Mutational analysis of a nanobody designed against a ribonuclease P protein

The site addressed on the ribonuclease P protein component of Prochlorococcus marinus poses a mixed chemical problem. Nonpolar side chains on its strands lie beside charged loops, a helix end and the C-terminal tail, so a binder must cover hydrophobic surface while accommodating the polar groups around it. All structures and binding changes described here are computed from modelled complexes, not measured.

Target sequence: MVLPKHMRLKGHRCFDFIYKEGSRFYSSSMVLRVTDANKKPQVKGKQSKTRHSIKCAISISNKVSKKSVTRNKLRRLFHHHLSLRLSNMACDNEIWAFISLKPSCMKNPDSTLLKECDKLLTKAGITK

Starting nanobody (VHH, 125 residues): DVQLVESGGGSVQAGGSLRLSCAASGKISRIWQMGWFRQAPGKEREGVAAGNTRNGITYYADSVKGRFTVSLDNAENTVYLQMNSLKPEDTALYYCAALFLPSDNPLDPSKYKYWGQGTQVTVSS

Structure prediction before any mutation:
Amino acid sequence: MVLPKHMRLKGHRCFDFIYKEGSRFYSSSMVLRVTDANKKPQVKGKQSKTRHSIKCAISISNKVSKKSVTRNKLRRLFHHHLSLRLSNMACDNEIWAFISLKPSCMKNPDSTLLKECDKLLTKAGITK
Amino acid sequence: DVQLVESGGGSVQAGGSLRLSCAASGKISRIWQMGWFRQAPGKEREGVAAGNTRNGITYYADSVKGRFTVSLDNAENTVYLQMNSLKPEDTALYYCAALFLPSDNPLDPSKYKYWGQGTQVTVSS
Repeated sequence: MVLPKHMRLKGHRCFDFIYKEGSRFYSSSMVLRVTDANKKPQVKGKQSKTRHSIKCAISISNKVSKKSVTRNKLRRLFHHHLSLRLSNMACDNEIWAFISLKPSCMKNPDSTLLKECDKLLTKAGITK
Repeated sequence: DVQLVESGGGSVQAGGSLRLSCAASGKISRIWQMGWFRQAPGKEREGVAAGNTRNGITYYADSVKGRFTVSLDNAENTVYLQMNSLKPEDTALYYCAALFLPSDNPLDPSKYKYWGQGTQVTVSS
């Protein structure tokens, strides 16, 4: 399945900000970037509601696979996993979590990739 | 915004112990990382110890490993630095600092946004 709408990162400015300002956590198959959304300059209008959730995205470039079917399969795999791990997570910060797959991920089975993802989430302090 | 207030500094003889406290107030639920830093006269501020408030992972500078312990009391919104086997080289102004996001370099003072005013630790030989 896909990420719930409230968990989705949107907009090119969000991704530019994460690449510039995010803390980076590395594994052999991926990089996790994490940032606090409250560091981004506030767009006009106010956040009348406290943002107590994590928003996620995954980047899968053509360097990982030139086949869109393969990239979409990986995207669905990670969206489902992140939804299960993070959708009920409440925190006082709005955390943006962005995963970039490396080409080396293609050498690993799905279960190994998801274990790597979980280890990065724990190392970053997002999960226990 | 978060306010940090350090306490527990003082003078001790070499080999002695001190326990520093850092009480946090304000938007404390937003804190992901807390760190202890120190600055001796004429030197740059350096990281001493840090802890991630979500998963409990701790980090220590090599110069203090085995002697200093960082701990967190979530009920009191307080982080502690237990300093044992103190040496004259540990003499410095000690600061507590906080971050609202995970850090990939938890002992780097340039990563931290919120700082206390510091508490003096003096170790005489």

Numbering is sequential along each chain and follows no antibody scheme. In the starting design, CDR1 residue W32 lies against target I95, G125 and I126, and CDR2 residue N55 hydrogen-bonds to the backbone of target T122. In CDR3, P102 contacts target F25, V34 and A124, and its backbone bonds to target S23. Each variant is compared with its parent, the best design up to that point.

The variant with R to K at position 54, in CDR2, ranks about level with the parent and is not adopted. The arginine only grazes target C91, G125 and K128, and the lysine grazes G125 alone, while binder I57 gains contact with target T122. Exchanging one cation for another at a loosely engaged position probably changes little.

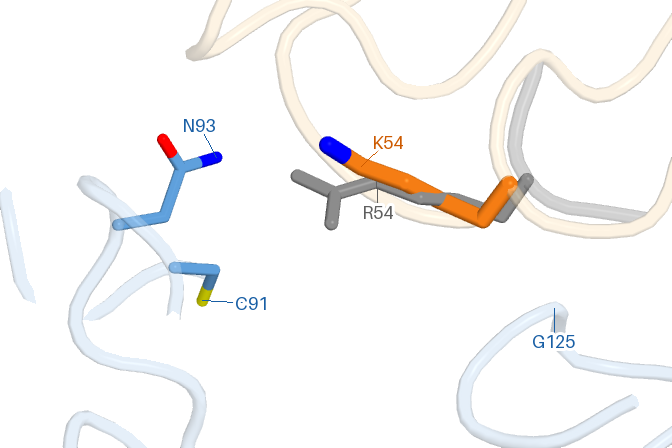
R to K at position 54 near target C91, N93 and G125, with the old side chain in gray, the new one in orange and target residues in blue. These views use one predicted model apiece and draw its polar contacts as dashes; only those that persist from model to model count as bonds in the text.

Mutating P to R at position 102, in CDR3, gives a variant that is inferior by the score. Proline fits against the nonpolar patch formed by target F25, V34 and A124, whereas the arginine cannot be placed reliably. A long, charged side chain is plausibly a poor match for that patch.

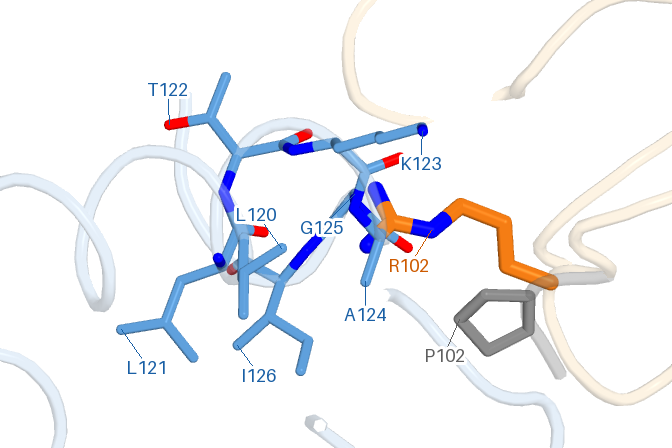
P to R at position 102, laid onto the parent's pose, with target L120 through I126.

With D to E at position 104, also in CDR3, the nanobody is predicted to bind better. The aspartate rests on target S23 and hydrogen-bonds to the backbone of R24; the glutamate rests on target F25 and bonds to the backbone of Y26. The extra methylene appears to carry the same charge farther along the strand. Binder N55 also gains a bond to the backbone of target T127, and binder I57 meets target T122. This variant becomes the parent.

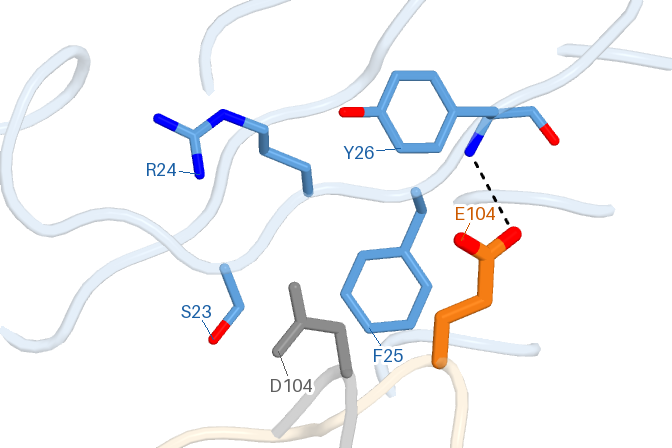
D to E at position 104 beside target S23, R24, F25 and Y26.

N to L at position 52, in CDR2, ranks better and is carried forward. The asparagine makes only glancing contact with target A124 and G125, while the leucine settles against G125. Glycine leaves its main chain exposed, and a larger nonpolar side chain may cover it more fully. Elsewhere, the backbones of binder R30 and F100 bond to target N93 and binder P102 gains contact with target V34, although binder E104 loses its contacts with target F25 and Y26.

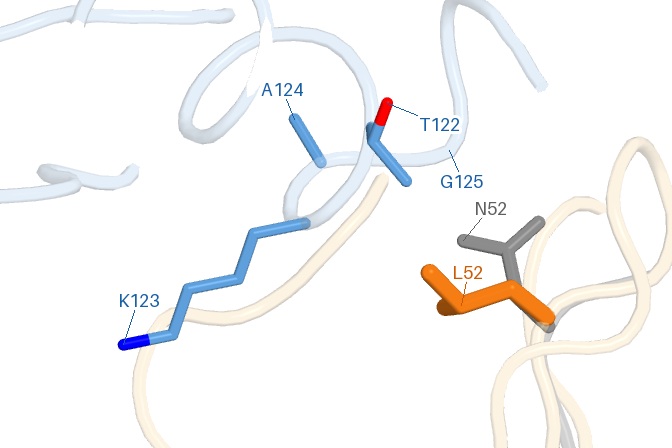
N to L at position 52 beside target T122, K123, A124 and G125.

The variant carrying N to S at position 55, in CDR2, is predicted to bind worse. The asparagine hydrogen-bonds to the backbones of target T122 and T127 and lies against G125 and K128, bridging the helix end and the tail. Serine merely brushes these residues and is probably too short to span them. Binder L52 also loses contact with target G125.

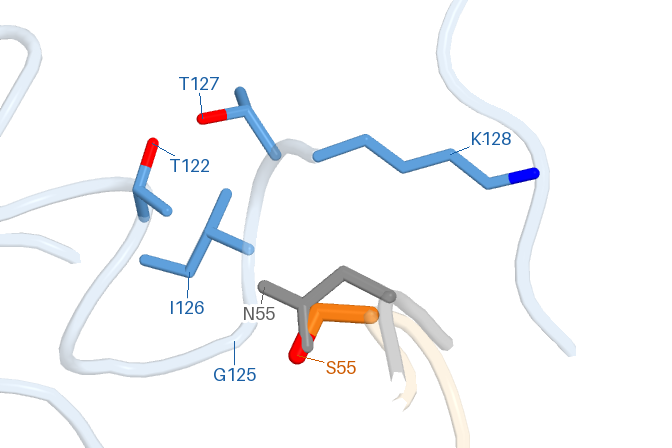
N to S at position 55 with target T122 and G125 through K128.

N to Y at position 55 ranks far worse than the parent. The tyrosine lies along target G125 through K128 and bonds to the backbone of I126, but the bonds to T122 and T127 disappear, as does the contact of binder L52 with target G125. Broader coverage of the tail does not seem to replace the amide's bridge.

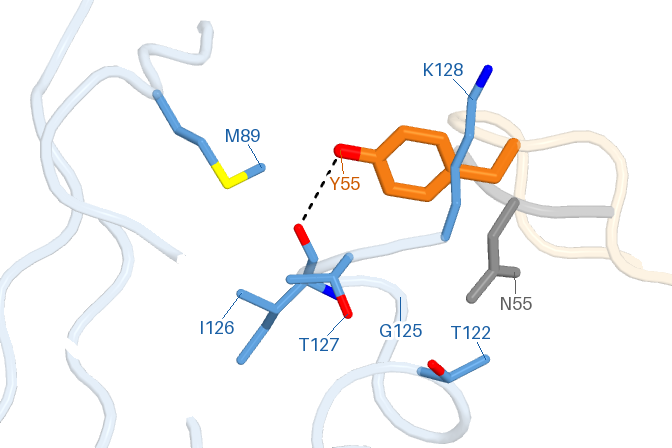
N to Y at position 55 with target M89, T122 and G125 through K128.

Changing F to V at position 100, in CDR3, leaves the variant inferior by the score. The backbone of the phenylalanine hydrogen-bonds to target N93; the valine lacks this bond and only skims target D36 and K39. Binder L101 gains contact with target T35, and binder E104 trades a bond to the backbone of target R24 for contact with F25. The beta-branched valine may act indirectly, by shifting the loop.

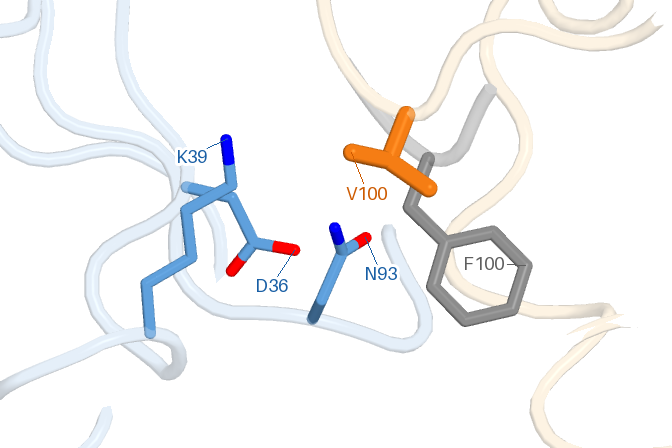
F to V at position 100 near target D36, K39 and N93.

L to A at position 99, in CDR3, is superior by the score and enters the parent. Neither residue makes a lasting contact with the target, so direct contacts do not explain the gain. Binder W32, L101 and P102 pick up contacts with target V34, T35 and S23, respectively, while W32 leaves target G125 and the backbones of binder R30 and F100 release target N93. The smaller side chain may let the loops reseat on the strands.

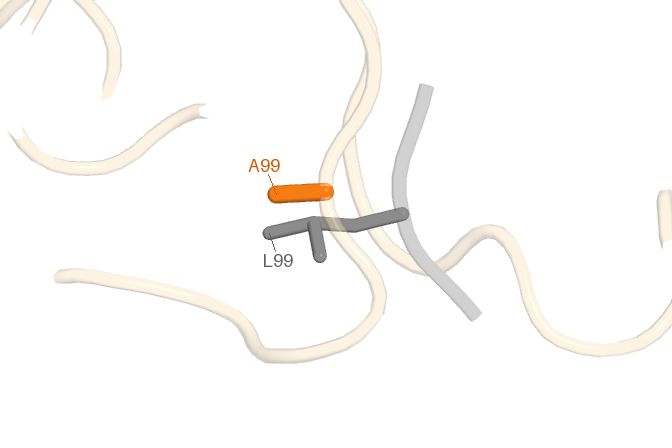
L to A at position 99, with no target residue close enough to be drawn.

With N to F at position 55, the nanobody is predicted to bind far worse. The phenylalanine keeps the asparagine's contacts with target G125, T127 and K128, but its ring cannot hydrogen-bond to the backbones of T122 and T127. Binder R54 gains bonds to the backbones of target G125 and I126, while binder L52 and P102 lose contact with target G125 and S23, respectively. As with serine and tyrosine, the missing bridge is a likely cause.

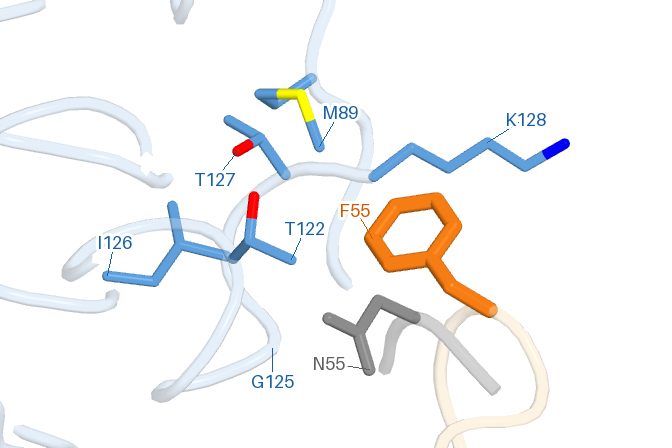
N to F at position 55 with target M89, T122 and G125 through K128.

The mutation S to G at position 103, in CDR3, ranks far worse. Both residues make only marginal contact with target F25, so the contacts offer no explanation. One possibility is that glycine loosens the backbone next to binder P102.

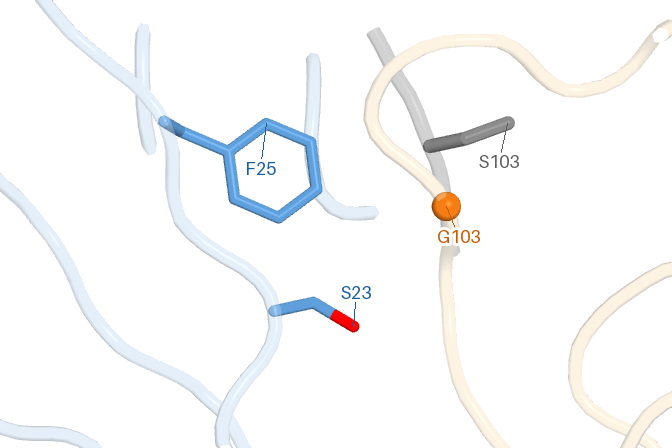
S to G at position 103 near target S23 and F25.

P to L at position 102 produces a variant that is greatly inferior by the score. In the parent, proline contacts target S23, F25, V34 and A124, and its backbone bonds to S23. No dependable placement emerges for leucine, which suggests that hydrophobicity alone is insufficient and that the compact, rigid ring matters.

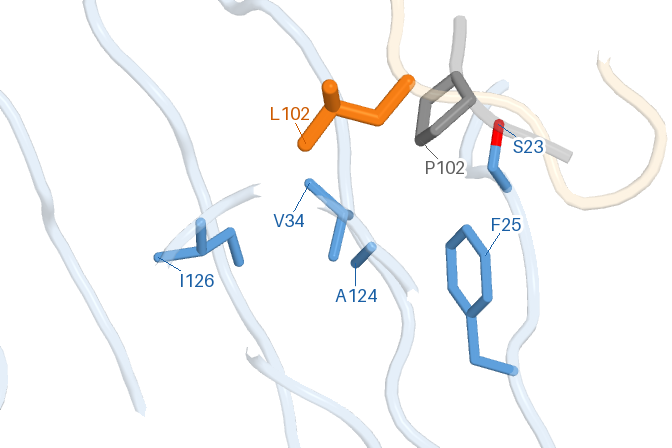
P to L at position 102 with target S23, F25, V34, A124 and I126.

The variant with P to Q at position 102 is predicted to bind much worse. The proline's well-defined seat on the nonpolar patch gives way to an uncertain position for the glutamine. Like arginine and leucine, it may be too large and flexible for this space.

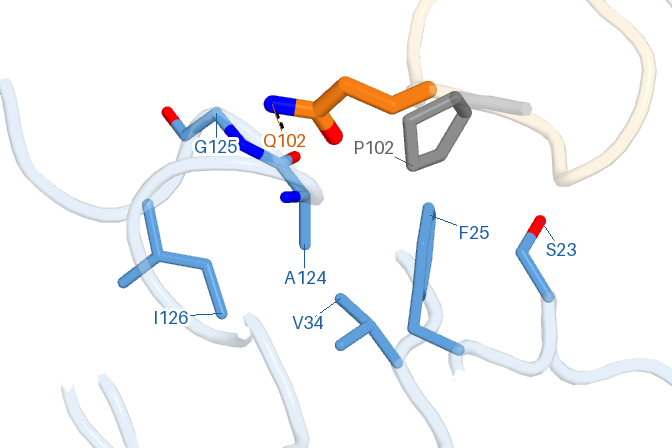
P to Q at position 102 with target S23, F25, V34 and A124 through I126.

L to M at position 101, in CDR3, ranks worse. The leucine touches target T35, and the methionine keeps that contact while also reaching target G22 and S23. These added contacts do not account for the decline, which might reflect the cost of ordering a more flexible side chain.

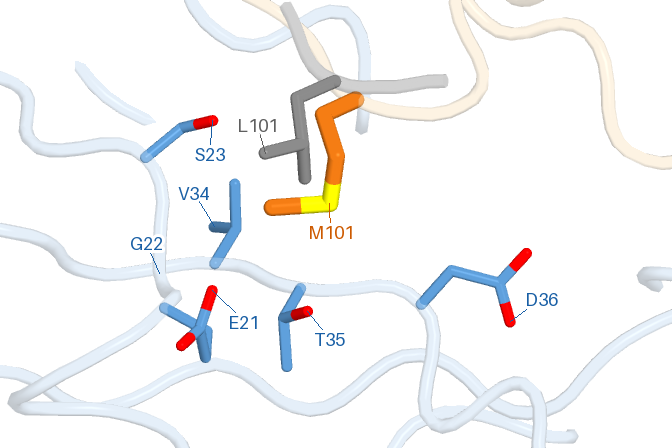
L to M at position 101 with target E21 through S23 and V34 through D36.

Mutating R to Y at position 54 makes the variant far inferior by the score. In this parent the arginine forms a salt bridge with target D36, which the tyrosine gives up to lie against target C91 and I95. Loss of the charge pair is the likely cost. The tolerated lysine kept the charge, though it was tested in a parent without this bridge.

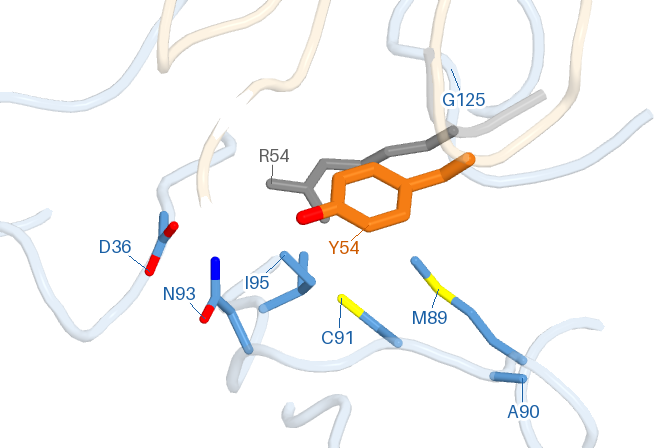
R to Y at position 54 with target residues including D36, C91, N93 and I95.

With P to S at position 102, the nanobody is predicted to bind worse. The serine keeps the backbone bond to target S23 and the contact with A124, and adds a bond to the A124 backbone, but it no longer lies against S23, F25 or V34. Binder W32 shifts from target V34 and A124 to G125, binder L52 leaves G125, and binder R30 and R54 gain hydrogen bonds to target N93 and G125, respectively. A small residue apparently fits here, but the new polar bonds seem not to repay the lost nonpolar contact.

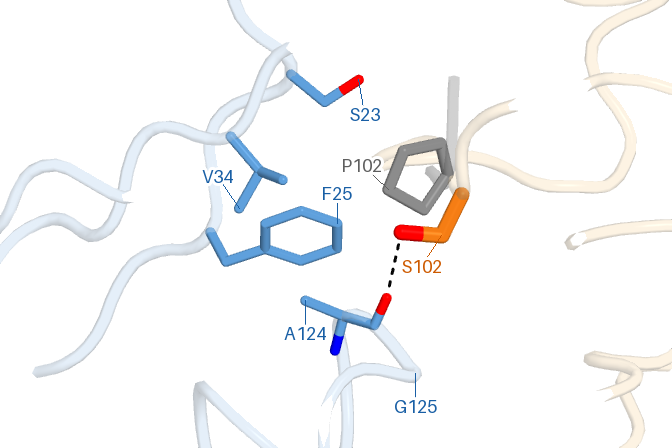
P to S at position 102 with target S23, F25, V34, A124 and G125.

The best design overall combines D to E at position 104, N to L at position 52 and L to A at position 99. It ranks far better than the starting nanobody, and its interface is predicted with confidence.

Final sequence: DVQLVESGGGSVQAGGSLRLSCAASGKISRIWQMGWFRQAPGKEREGVAAGLTRNGITYYADSVKGRFTVSLDNAENTVYLQMNSLKPEDTALYYCAAAFLPSENPLDPSKYKYWGQGTQVTVSS

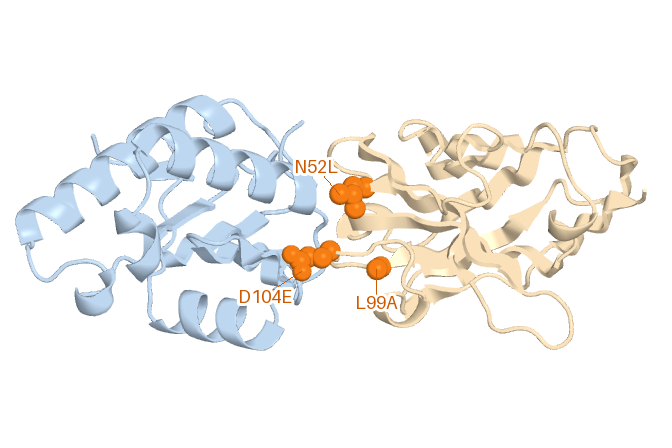
The final complex, with the target in pale blue, the binder in pale orange and the side chains that differ from the start as orange spheres.

The predictions favor a binder that combines close nonpolar contact on the target's strands with hydrogen bonds to its exposed backbone. On the strands, binder W32 covers target V34, T35, D36 and I95, binder P102 sits on the patch around target F25, and binder E104 reaches the backbone of target Y26. At the helix end and tail, the preferred binder residues are leucine at 52, against target G125, and asparagine at 55, bridging target T122 and T127. Binder R30 and R54 supply positive charge to target D36, although position 30, like 32, was never varied. Within CDR3, the predictions prefer a small alanine at 99, with F100, L101 and S103 retained. They disfavor larger or polar replacements for proline at 102, a shorter or aromatic residue at 55, tyrosine in place of the cation at 54, and glycine at 103.